User: The target is a Cupin type-2 domain-containing protein from Bacteroidota: MSSNSFLRLKEDILEKELVPGFNARLIHTDEVTIGHVQAQKGSVLPEHQHPHQQVTNVISGKLSMTVDGKTKICEAGDAVVIPGNTPHSAEALTDCYLIDVFHPVREDYK
The starting antibody Fv is: VH: QVQLQESGPELVKPGASVKISCKASGYTFTEYGISWVKQSNGKSLEWIGIIYTYRGSTNYNQKFKGKATLTVDQASSTAYMQLNSLTSEDSAVYYCVRDGDPPFPGFYWGQGTTLTVSS VL: DIVLTQSPSSIYASLGERVTLTCKASQDIKKWVNWFQQKPGKSPKTLIYRANKLDDGVPSRFSGGGSGQDYSLTISSLEFEDIGIYYCLQDLYTPKTFGGGTRLEIK

Predicted structure:
Amino acid sequence: MSSNSFLRLKEDILEKELVPGFNARLIHTDEVTIGHVQAQKGSVLPEHQHPHQQVTNVISGKLSMTVDGKTKICEAGDAVVIPGNTPHSAEALTDCYLIDVFHPVREDYK
Amino acid sequence: QVQLQESGPELVKPGASVKISCKASGYTFTEYGISWVKQSNGKSLEWIGIIYTYRGSTNYNQKFKGKATLTVDQASSTAYMQLNSLTSEDSAVYYCVRDGDPPFPGFYWGQGTTLTVSS
Amino acid sequence: DIVLTQSPSSIYASLGERVTLTCKASQDIKKWVNWFQQKPGKSPKTLIYRANKLDDGVPSRFSGGGSGQDYSLTISSLEFEDIGIYYCLQDLYTPKTFGGGTRLEIK
């Protein structure tokens, strides 16, 4: 199996709906999953947890994030660190573009 | 095979407290939340709250705050719900439920614990 | 709290009949609706999640649909084993809330 080090997201990676209103192009390595996420204004990801630690980087838009009961509105240039098995939820207050980093790889997204 | 085994039926007097257990198996206990649900009169379902099993964080339906207390024991993979100051209105079947993890379903129900509060 | 109104309260239908149950939410729940079946004396069992996705092991005669505030569960051809109470649940907003249930009987 050859691996391609150079990816053109829109040409090489199909967009996948993770949940209603959150669509992602996913990059998987041996150790991490990186999601380029488009979130539609008004979309809500309900409170949940997963074993993967996560860093959500807000590239554009305004995202309300709740992590273990604490809520902050995140804007472009902000990042949110979510430890593994920590309850969190999100609401897109505008259309958002996010980069999510997960460790370990999110096999459930493949 | 995911299994949630609840403790057996309880018959208690008004004013007492009860603690219902929910032993989980077939998956990694700390990766999923455990919700509790009340079924009254064999039909009406009400969500009581959830406990997130790794950190012990809880989120309660406001209706059940003060009535129900959710805890976990990670070492035994067991969730608990304590119900306080029991009245006849607390007579119901109580379920523990492994809550879903988006994007997948994952609602797995225990067999239910019948609680009867009788004077 | 989000109110889920299920109708009808009871359905009496013949074997092989197409049956549709409805669940109306008091506000937009964005397809975050689940359907459960509870057979007599048993715990609820998941049928449908995210409005239209069939849970593992559920017969293909079951399907879900809808959007916004209006959701439905359809059984394409009723079988004897389908007798029970069917519930919808919204899990978008806290507290999670259930509909009142629809009892399905064979006439």
């Amino acid at each position: 199996m050859s691996s391609n080090s150079f990816l053109r997201l829109k040409e090489d990676i199909l967009e996948k709906e993770l949940v209603p209103g959150f669509n992602a192009r996913l990059i998987h390595t041996d150790e991490v999953t990186i999601g380029h996420v488009q979130a539609q204004k008004g979309s809500v990801l309900p409170e949940h947890q997963h074993p993967h630690q996560q860093v959500t980087n807000v590239i554009s838009g305004k995202l309300s994030m709740t992590v273990d009961g604490k809520t902050k509105i995140c804007e472009a240039g902000d990042a949110v660190v979510i430890p593994g098995n920590t309850p969190h939820s999100a609401e897109a207050l505008t259309d958002c573009y996010l980069i999510d980093v997960f460790h370990p790889v999110r096999e459930d997204y493949k | 095979q995911v299994q949630l085994q609840e403790s057996g039926p309880e018959l208690v007097k008004p004013g007492a407290s009860v603690k219902i257990s929910c032993k989980a198996s077939g998956y990694t206990f700390t990766e999923y939340g455990i919700s509790w649900v009340k079924q009254s009169n064999g039909k009406s379902l009400e969500w009581i709250g959830i406990i997130y099993t790794y950190r012990g964080s809880t989120n309660y339906n406001q209706k059940f705050k003060g009535k129900a207390t959710l805890t976990v024991d990670q070492a035994s993979s067991t969730a608990y719900m304590q119900l306080n100051s029991l009245t006849s209105e607390d007579s119901a079947v109580y379920y523990c439920v492994r809550d879903g993890d988006p994007p997948f379903p994952g609602f797995y129900w225990g067999q239910g614990t019948t609680l009867t509060v009788s004077s | 709290d989000i109110v889920l109104t299920q109708s009808p309260s009871s359905i009496y239908a013949s074997l092989g009949e197409r049956v549709t149950l409805t669940c109306k939410a008091s506000q937009d729940i964005k397809k975050w609706v689940n359907w459960f079946q509870q057979k007599p004396g048993k715990s609820p069992k998941t049928l449908i999640y995210r409005a239209n996705k069939l849970d593992d092991g559920v017969p293909s005669r079951f399907s879900g649909g809808g959007s916004g505030q209006d959701y439905s569960l359809t059984i394409s051809s009723l079988e004897f084993e389908d007798i029970g109470i069917y519930y919808c649940l919204q899990d978008l907003y806290t507290p999670k809330t259930f509909g009142g249930g629809t009892r399905l009987e064979i006439k």
How does it sit?

Model: Heavy Tyr52, in CDR-H2, lies against the target's Glu47, His48, Gln49 and Pro87, while heavy Arg55 pairs with target Asp68. CDR-H3 reaches target Leu45, His48, Asp108 and Tyr109, and light Trp32 covers target Val19, Pro20 and Pro46. All structures and binding effects here come from evaluating modelled interfaces, not from measurement. Numbering runs sequentially along each chain; residues marked heavy or light are the antibody's, and the rest are the target's.

User: Is heavy p.Tyr52Asn/heavy p.Arg55Lys/light p.Asp91Lys likely to strengthen binding?

Model: No, it is predicted to weaken it greatly, and no reliable pose emerges. Asparagine cannot cover the surface that the heavy Tyr52 ring does, but the other mutations, including a charge reversal in CDR-L3 near Pro46, may contribute.

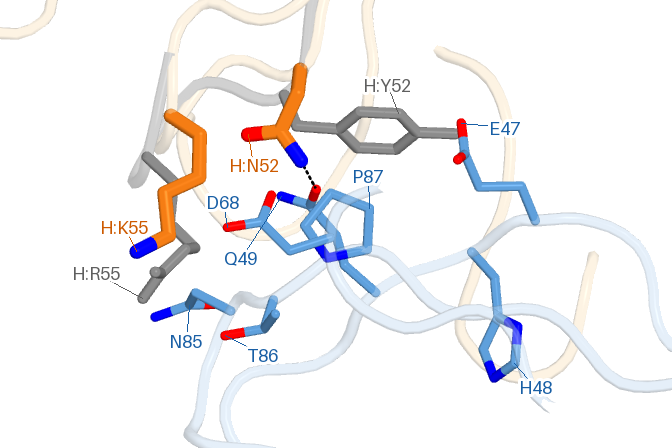
Heavy p.Tyr52Asn/p.Arg55Lys near Glu47, Gln49 and Asp68, with old side chains gray, new ones orange and target residues blue. These views use one predicted model apiece and draw its polar contacts as dashes; the text counts only contacts that most of the models share.

User: Is binding preserved, improved or reduced following heavy p.Pro103Val?

Model: Improved, by prediction. The CDR-H3 proline rests on Tyr109; valine keeps that contact and adds Leu18, while light Arg50 gains Val19. A branched nonpolar side chain seems to fill this hydrophobic patch better. This candidate becomes the incumbent, the design to beat.

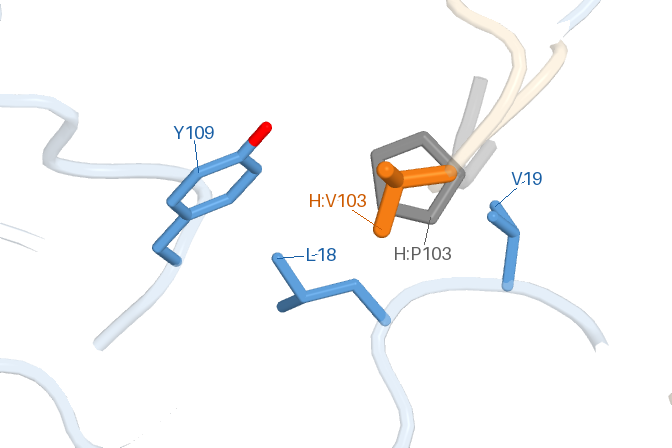
Heavy p.Pro103Val with Leu18, Val19 and Tyr109.

User: Will heavy p.Tyr52Asp/heavy p.Tyr54Glu/light p.Leu92Trp let the binder engage more strongly?

Model: No, much less strongly in the model, which finds no dependable placement. Two CDR-H2 rings, one against Glu47 and one against Asn85, become acids that Glu47 might repel. The bulky CDR-L3 tryptophan could also crowd Val44 and Pro46. The incumbent stays.

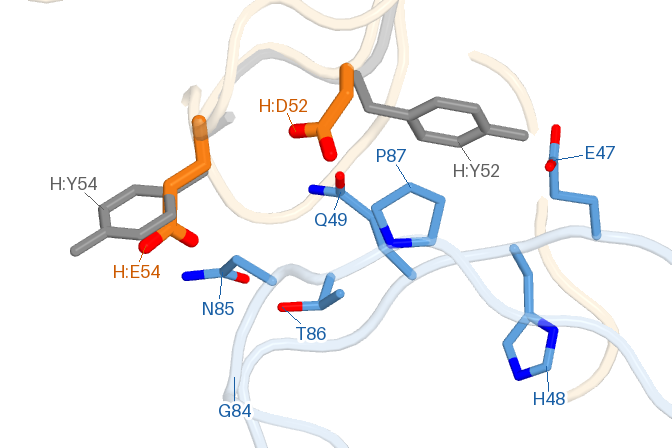
Heavy p.Tyr52Asp/p.Tyr54Glu laid onto the earlier design's pose, near Glu47, Gln49 and Asn85.

User: Does heavy p.Glu31Asn/p.Pro102Ile/p.Val103Asp bind more tightly than the incumbent?

Model: No; predicted binding is weaker. Heavy Asn31 in CDR-H1 adds a hydrogen bond to Asn85, and heavy Ile102 adds Val19 and Pro46. However, heavy Asp103 gives up Leu18 and sits near the like-charged Asp108. It forms a salt bridge with Arg106, but heavy Asp101 loses its own. An acid in this patch plausibly outweighs the gains.

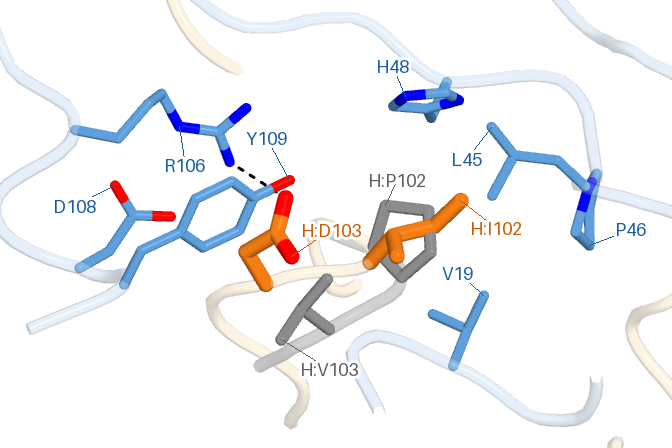
Heavy p.Pro102Ile/p.Val103Asp with Val19, Leu45, Arg106, Asp108 and Tyr109.

User: Can heavy p.Arg55Asn/light p.Arg50Asn be regarded as beneficial?

Model: No, it is predicted to be detrimental. In the incumbent, heavy Arg55 hydrogen-bonds to Thr86, and light Arg50 in CDR-L2 bonds to the Leu18 backbone and touches Val19. The asparagines instead bond to Asp68 and touch Pro20, respectively. Lost reach or lost positive charge could explain the decline.

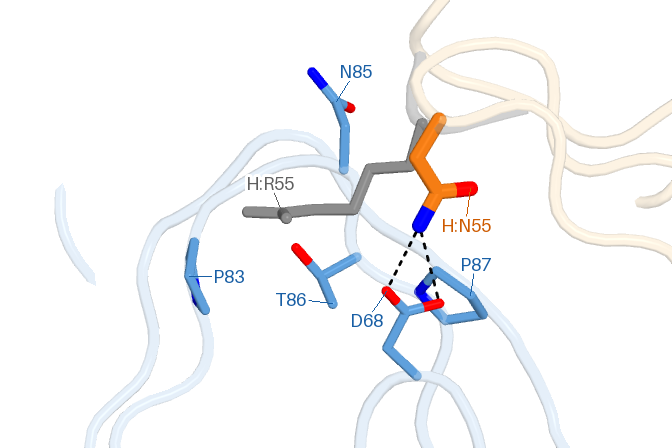
Heavy p.Arg55Asn with Asp68, Thr86 and Pro87.

User: Could heavy p.Phe104Val/light p.Asp91Pro weaken the interaction?

Model: Unlikely; predicted binding stays similar. Valine in CDR-H3 largely gives up the ring's contact with Asp108, and light position 91 only grazes Pro46 either way. Neither seems to contribute much, and the incumbent stands.

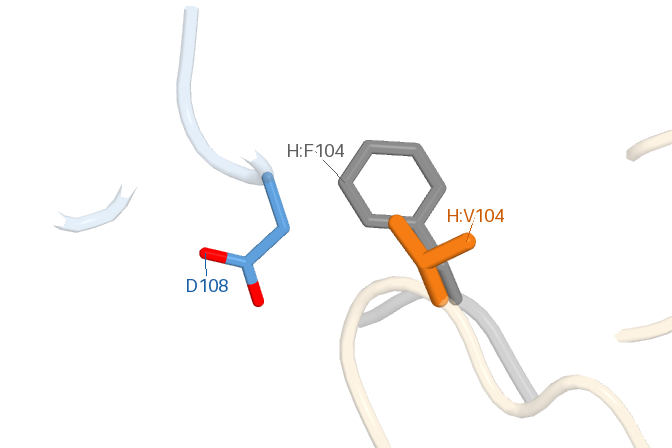
Heavy p.Phe104Val beside Asp108.

User: Is heavy p.Gly33Leu/p.Asn59Tyr/p.Pro102Phe likely to strengthen binding?

Model: No, it probably weakens it severely, and the model cannot settle on a pose. All three residues grow: heavy position 33 near Gln49, 59 where asparagine bonds to Glu47, and 102 against Leu45 and His48. Crowding is plausible, though no single mutation can be blamed.

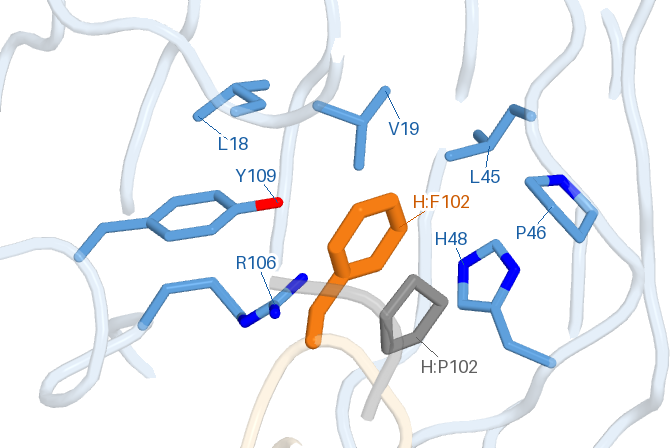
Heavy p.Pro102Phe among Leu18, Val19, Leu45 and His48.

User: Is binding preserved, improved or reduced following heavy p.Thr30Ile/heavy p.Glu31Asn/light p.Thr94Tyr?

Model: The prediction is improved. Both CDR-H1 positions keep their backbone bonds to Gln49 and add hydrogen bonds to Asn85. In CDR-L3, where threonine makes no lasting contact, light Tyr94 lies against Glu47 and bonds to it. Heavy Asn59 loses its Glu47 bond, but heavy Tyr52 gains one to that residue's backbone. The richer polar network probably helps, and all three mutations enter the new incumbent together.

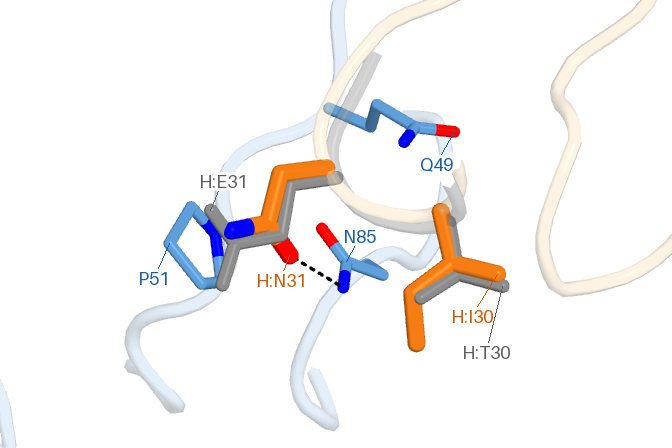
Heavy p.Thr30Ile/p.Glu31Asn with Gln49, Pro51 and Asn85.

User: Will heavy p.Tyr52Gly/light p.Lys30Gly let the binder engage more strongly?

Model: No, predicted engagement is far weaker, with no trustworthy pose. Glycine removes the ring and hydroxyl that hold Glu47 and its neighbours, presumably leaving a gap. The CDR-L1 lysine, which bonds to the Gly42 backbone in the incumbent, goes too.

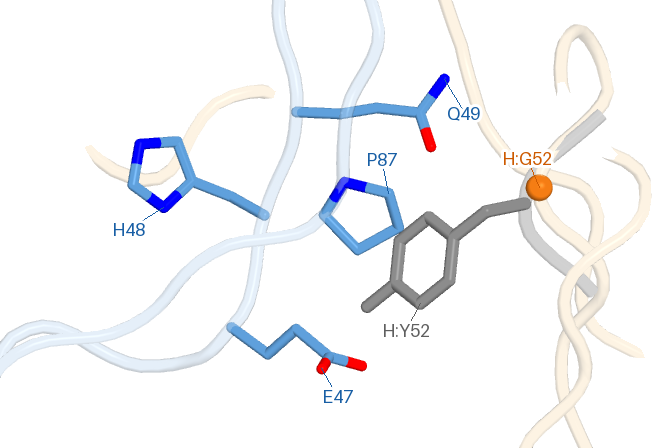
Heavy p.Tyr52Gly with Glu47, His48, Gln49 and Pro87.

User: Does heavy p.Pro102Phe/light p.Trp32Thr bind more tightly than the incumbent?

Model: No; computed binding is much weaker. Heavy Phe102 adds Leu18 and Val19, but heavy Val103 loses Leu18 and heavy Asp101 loses Arg106. In CDR-L1, threonine merely brushes Pro46, where tryptophan covers Val19, Pro20 and Pro46. Both the lost aromatic surface and a disturbed CDR-H3 may cost.

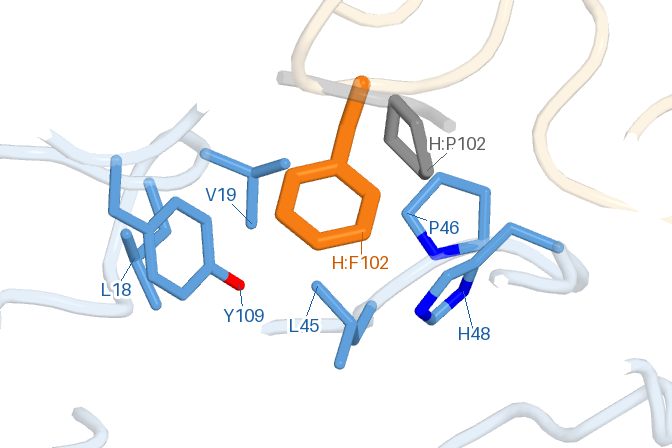
Heavy p.Pro102Phe with Leu18, Val19, Leu45 and His48.

User: Can heavy p.Tyr32Phe/p.Tyr54Phe be regarded as beneficial?

Model: No, it is predicted to be inconsequential. Heavy position 32 in CDR-H1 still hardly reaches Gln49, and heavy Phe54 rests on Asn85 as tyrosine does. Both hydroxyls appear dispensable, and the incumbent remains.

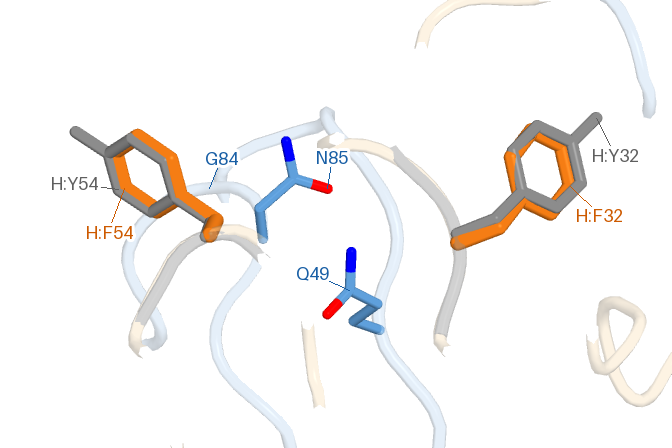
Heavy p.Tyr32Phe/p.Tyr54Phe near Gln49, Gly84 and Asn85.

User: Could heavy p.Tyr52Asn/light p.Lys30Arg weaken the interaction?

Model: Yes, it is expected to weaken it sharply. Light Arg30 keeps the bond to the Gly42 backbone, which points suspicion at heavy Asn52. It offers a hydrogen bond to Gln49 in place of the tyrosine's Glu47 bonds and broad packing.

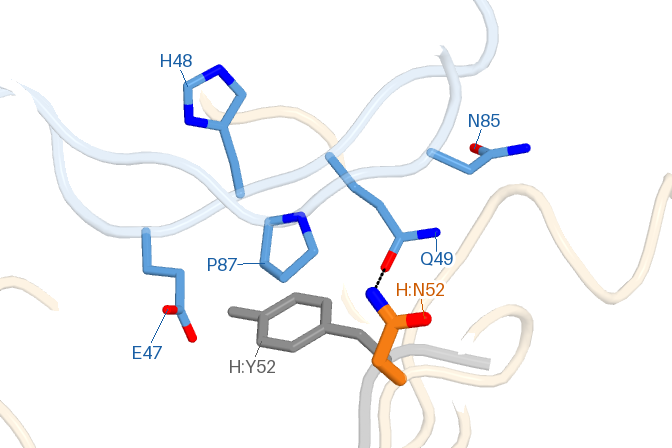
Heavy p.Tyr52Asn with Glu47, His48, Gln49 and Pro87.

User: Is heavy p.Phe104Lys likely to strengthen binding?

Model: No, it is probably neutral in the model. Lysine could in principle pair with Asp108, which the phenylalanine touches, but it finds no stable partner. Heavy Val103 also slips off Leu18 without evident cost, so that contact alone may not explain valine's advantage. The incumbent is kept.

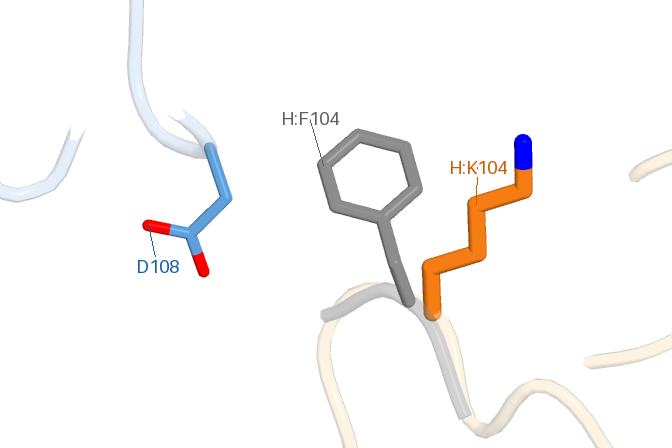
Heavy p.Phe104Lys beside Asp108.

User: Is binding preserved, improved or reduced following heavy p.Gly33Ala/p.Arg55Lys?

Model: Improved, according to the prediction. Heavy Lys55 retains the arginine's salt bridge to Asp68 and leans on Pro87 instead of Thr86. Heavy Ala33, like glycine, scarcely meets Gln49, though it might stiffen CDR-H1. Heavy Asn31 and heavy Ser57 lose bonds to Gln49 and Asp68, respectively, so the contacts do not clearly explain the gain. Both mutations carry into the new incumbent.

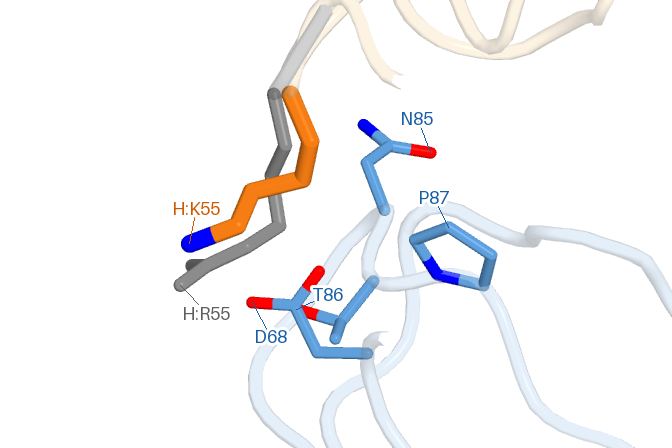
Heavy p.Arg55Lys with Asp68, Thr86 and Pro87.

User: Will heavy p.Asn31Ile/p.Tyr32Gln let the binder engage more strongly?

Model: No, less strongly in the model. Heavy Ile31 keeps Pro51 and regains the backbone bond to Gln49, but its side chain cannot bond to Asn85. Heavy Ile30 also loses Asn85, and heavy Asp101 loses Arg106, while heavy position 32 remains marginal. Those polar losses probably matter.

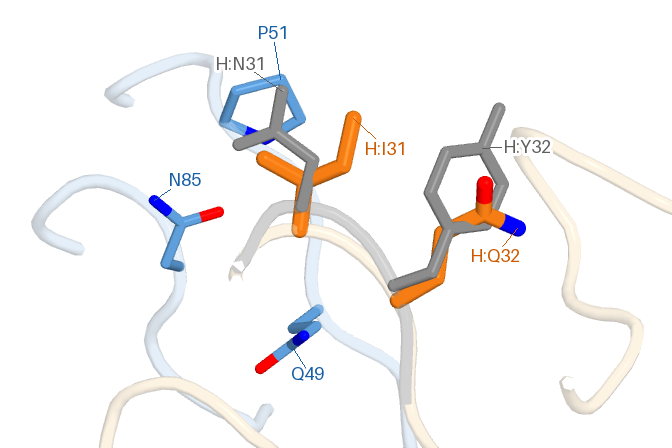
Heavy p.Asn31Ile/p.Tyr32Gln with Gln49, Pro51 and Asn85.

User: Does heavy p.Ile30Arg bind more tightly than the incumbent?

Model: No, predicted binding is essentially unchanged. Both residues bond to Gln49 and Asn85 through their backbone, which likely explains why such different side chains serve equally. Isoleucine stays.

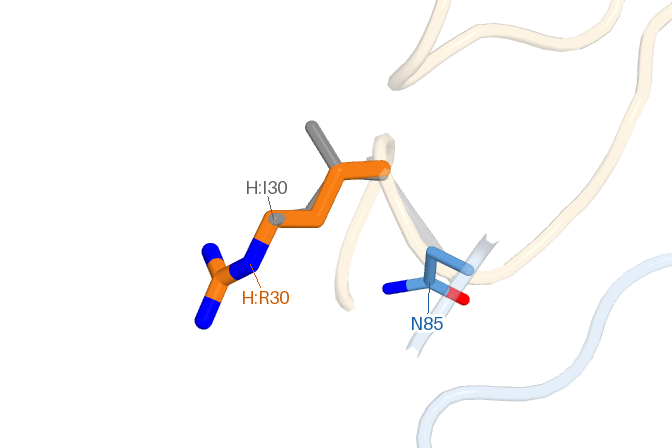
Heavy p.Ile30Arg beside Asn85.

User: Can heavy p.Tyr52Val be regarded as beneficial?

Model: No, it is predicted to be highly detrimental. Valine retains only Pro87, giving up the Glu47 hydrogen bonds and the packing along Glu47, His48 and Gln49. Heavy Thr53 loses its backbone bond to Gln49 too. This lone mutation isolates the tyrosine's importance: a small hydrophobe apparently cannot replace its ring and hydroxyl.

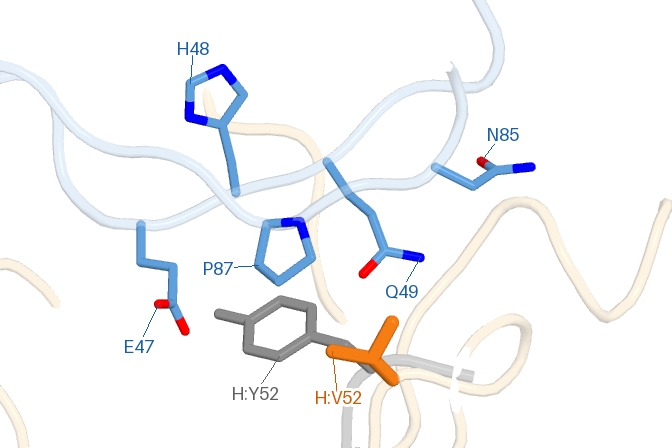
Heavy p.Tyr52Val with Glu47, His48, Gln49 and Pro87.

User: Which design comes out best?

Model: The one carrying heavy p.Thr30Ile/p.Glu31Asn/p.Gly33Ala/p.Arg55Lys/p.Pro103Val and light p.Thr94Tyr. It has a confidently modelled interface and is predicted to bind far better than the start.
Its sequence is: VH: QVQLQESGPELVKPGASVKISCKASGYTFINYAISWVKQSNGKSLEWIGIIYTYKGSTNYNQKFKGKATLTVDQASSTAYMQLNSLTSEDSAVYYCVRDGDPVFPGFYWGQGTTLTVSS VL: DIVLTQSPSSIYASLGERVTLTCKASQDIKKWVNWFQQKPGKSPKTLIYRANKLDDGVPSRFSGGGSGQDYSLTISSLEFEDIGIYYCLQDLYYPKTFGGGTRLEIK

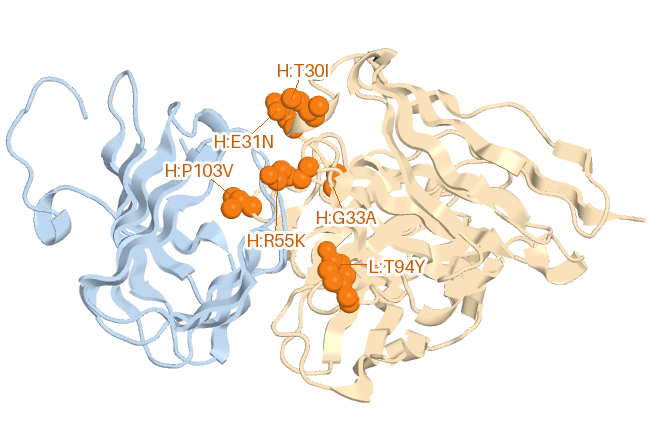
The final complex, with the target pale blue, the binder pale orange and side chains that differ from the start as orange spheres.

User: What does this target want from a binder?

Model: Above all, the predictions favor tyrosine at heavy position 52, spanning Glu47 to Gln49 and Pro87; every candidate replacing it fares far worse. Around it they favor a second tyrosine on Glu47 at light 94, asparagine bonding to Asn85 at heavy 31, and lysine facing Asp68 at heavy 55, although each arrives alongside other mutations.

On the nonpolar surface, they favor valine at heavy 103 against Leu18 and Tyr109, and keeping heavy Pro102 on Leu45 and His48 and light Trp32 over Val19, Pro20 and Pro46. Light Arg50 and the salt bridge from heavy Asp101 to Arg106 also look worth retaining. Heavy positions 30 and 104 tolerate quite different side chains, and heavy 54 manages without its hydroxyl.

The predictions argue against shrinking heavy Tyr52 and, less certainly because the mutations come in groups, against shrinking light Trp32, placing acids beside Glu47 or at heavy 103, and adding bulk at heavy 102.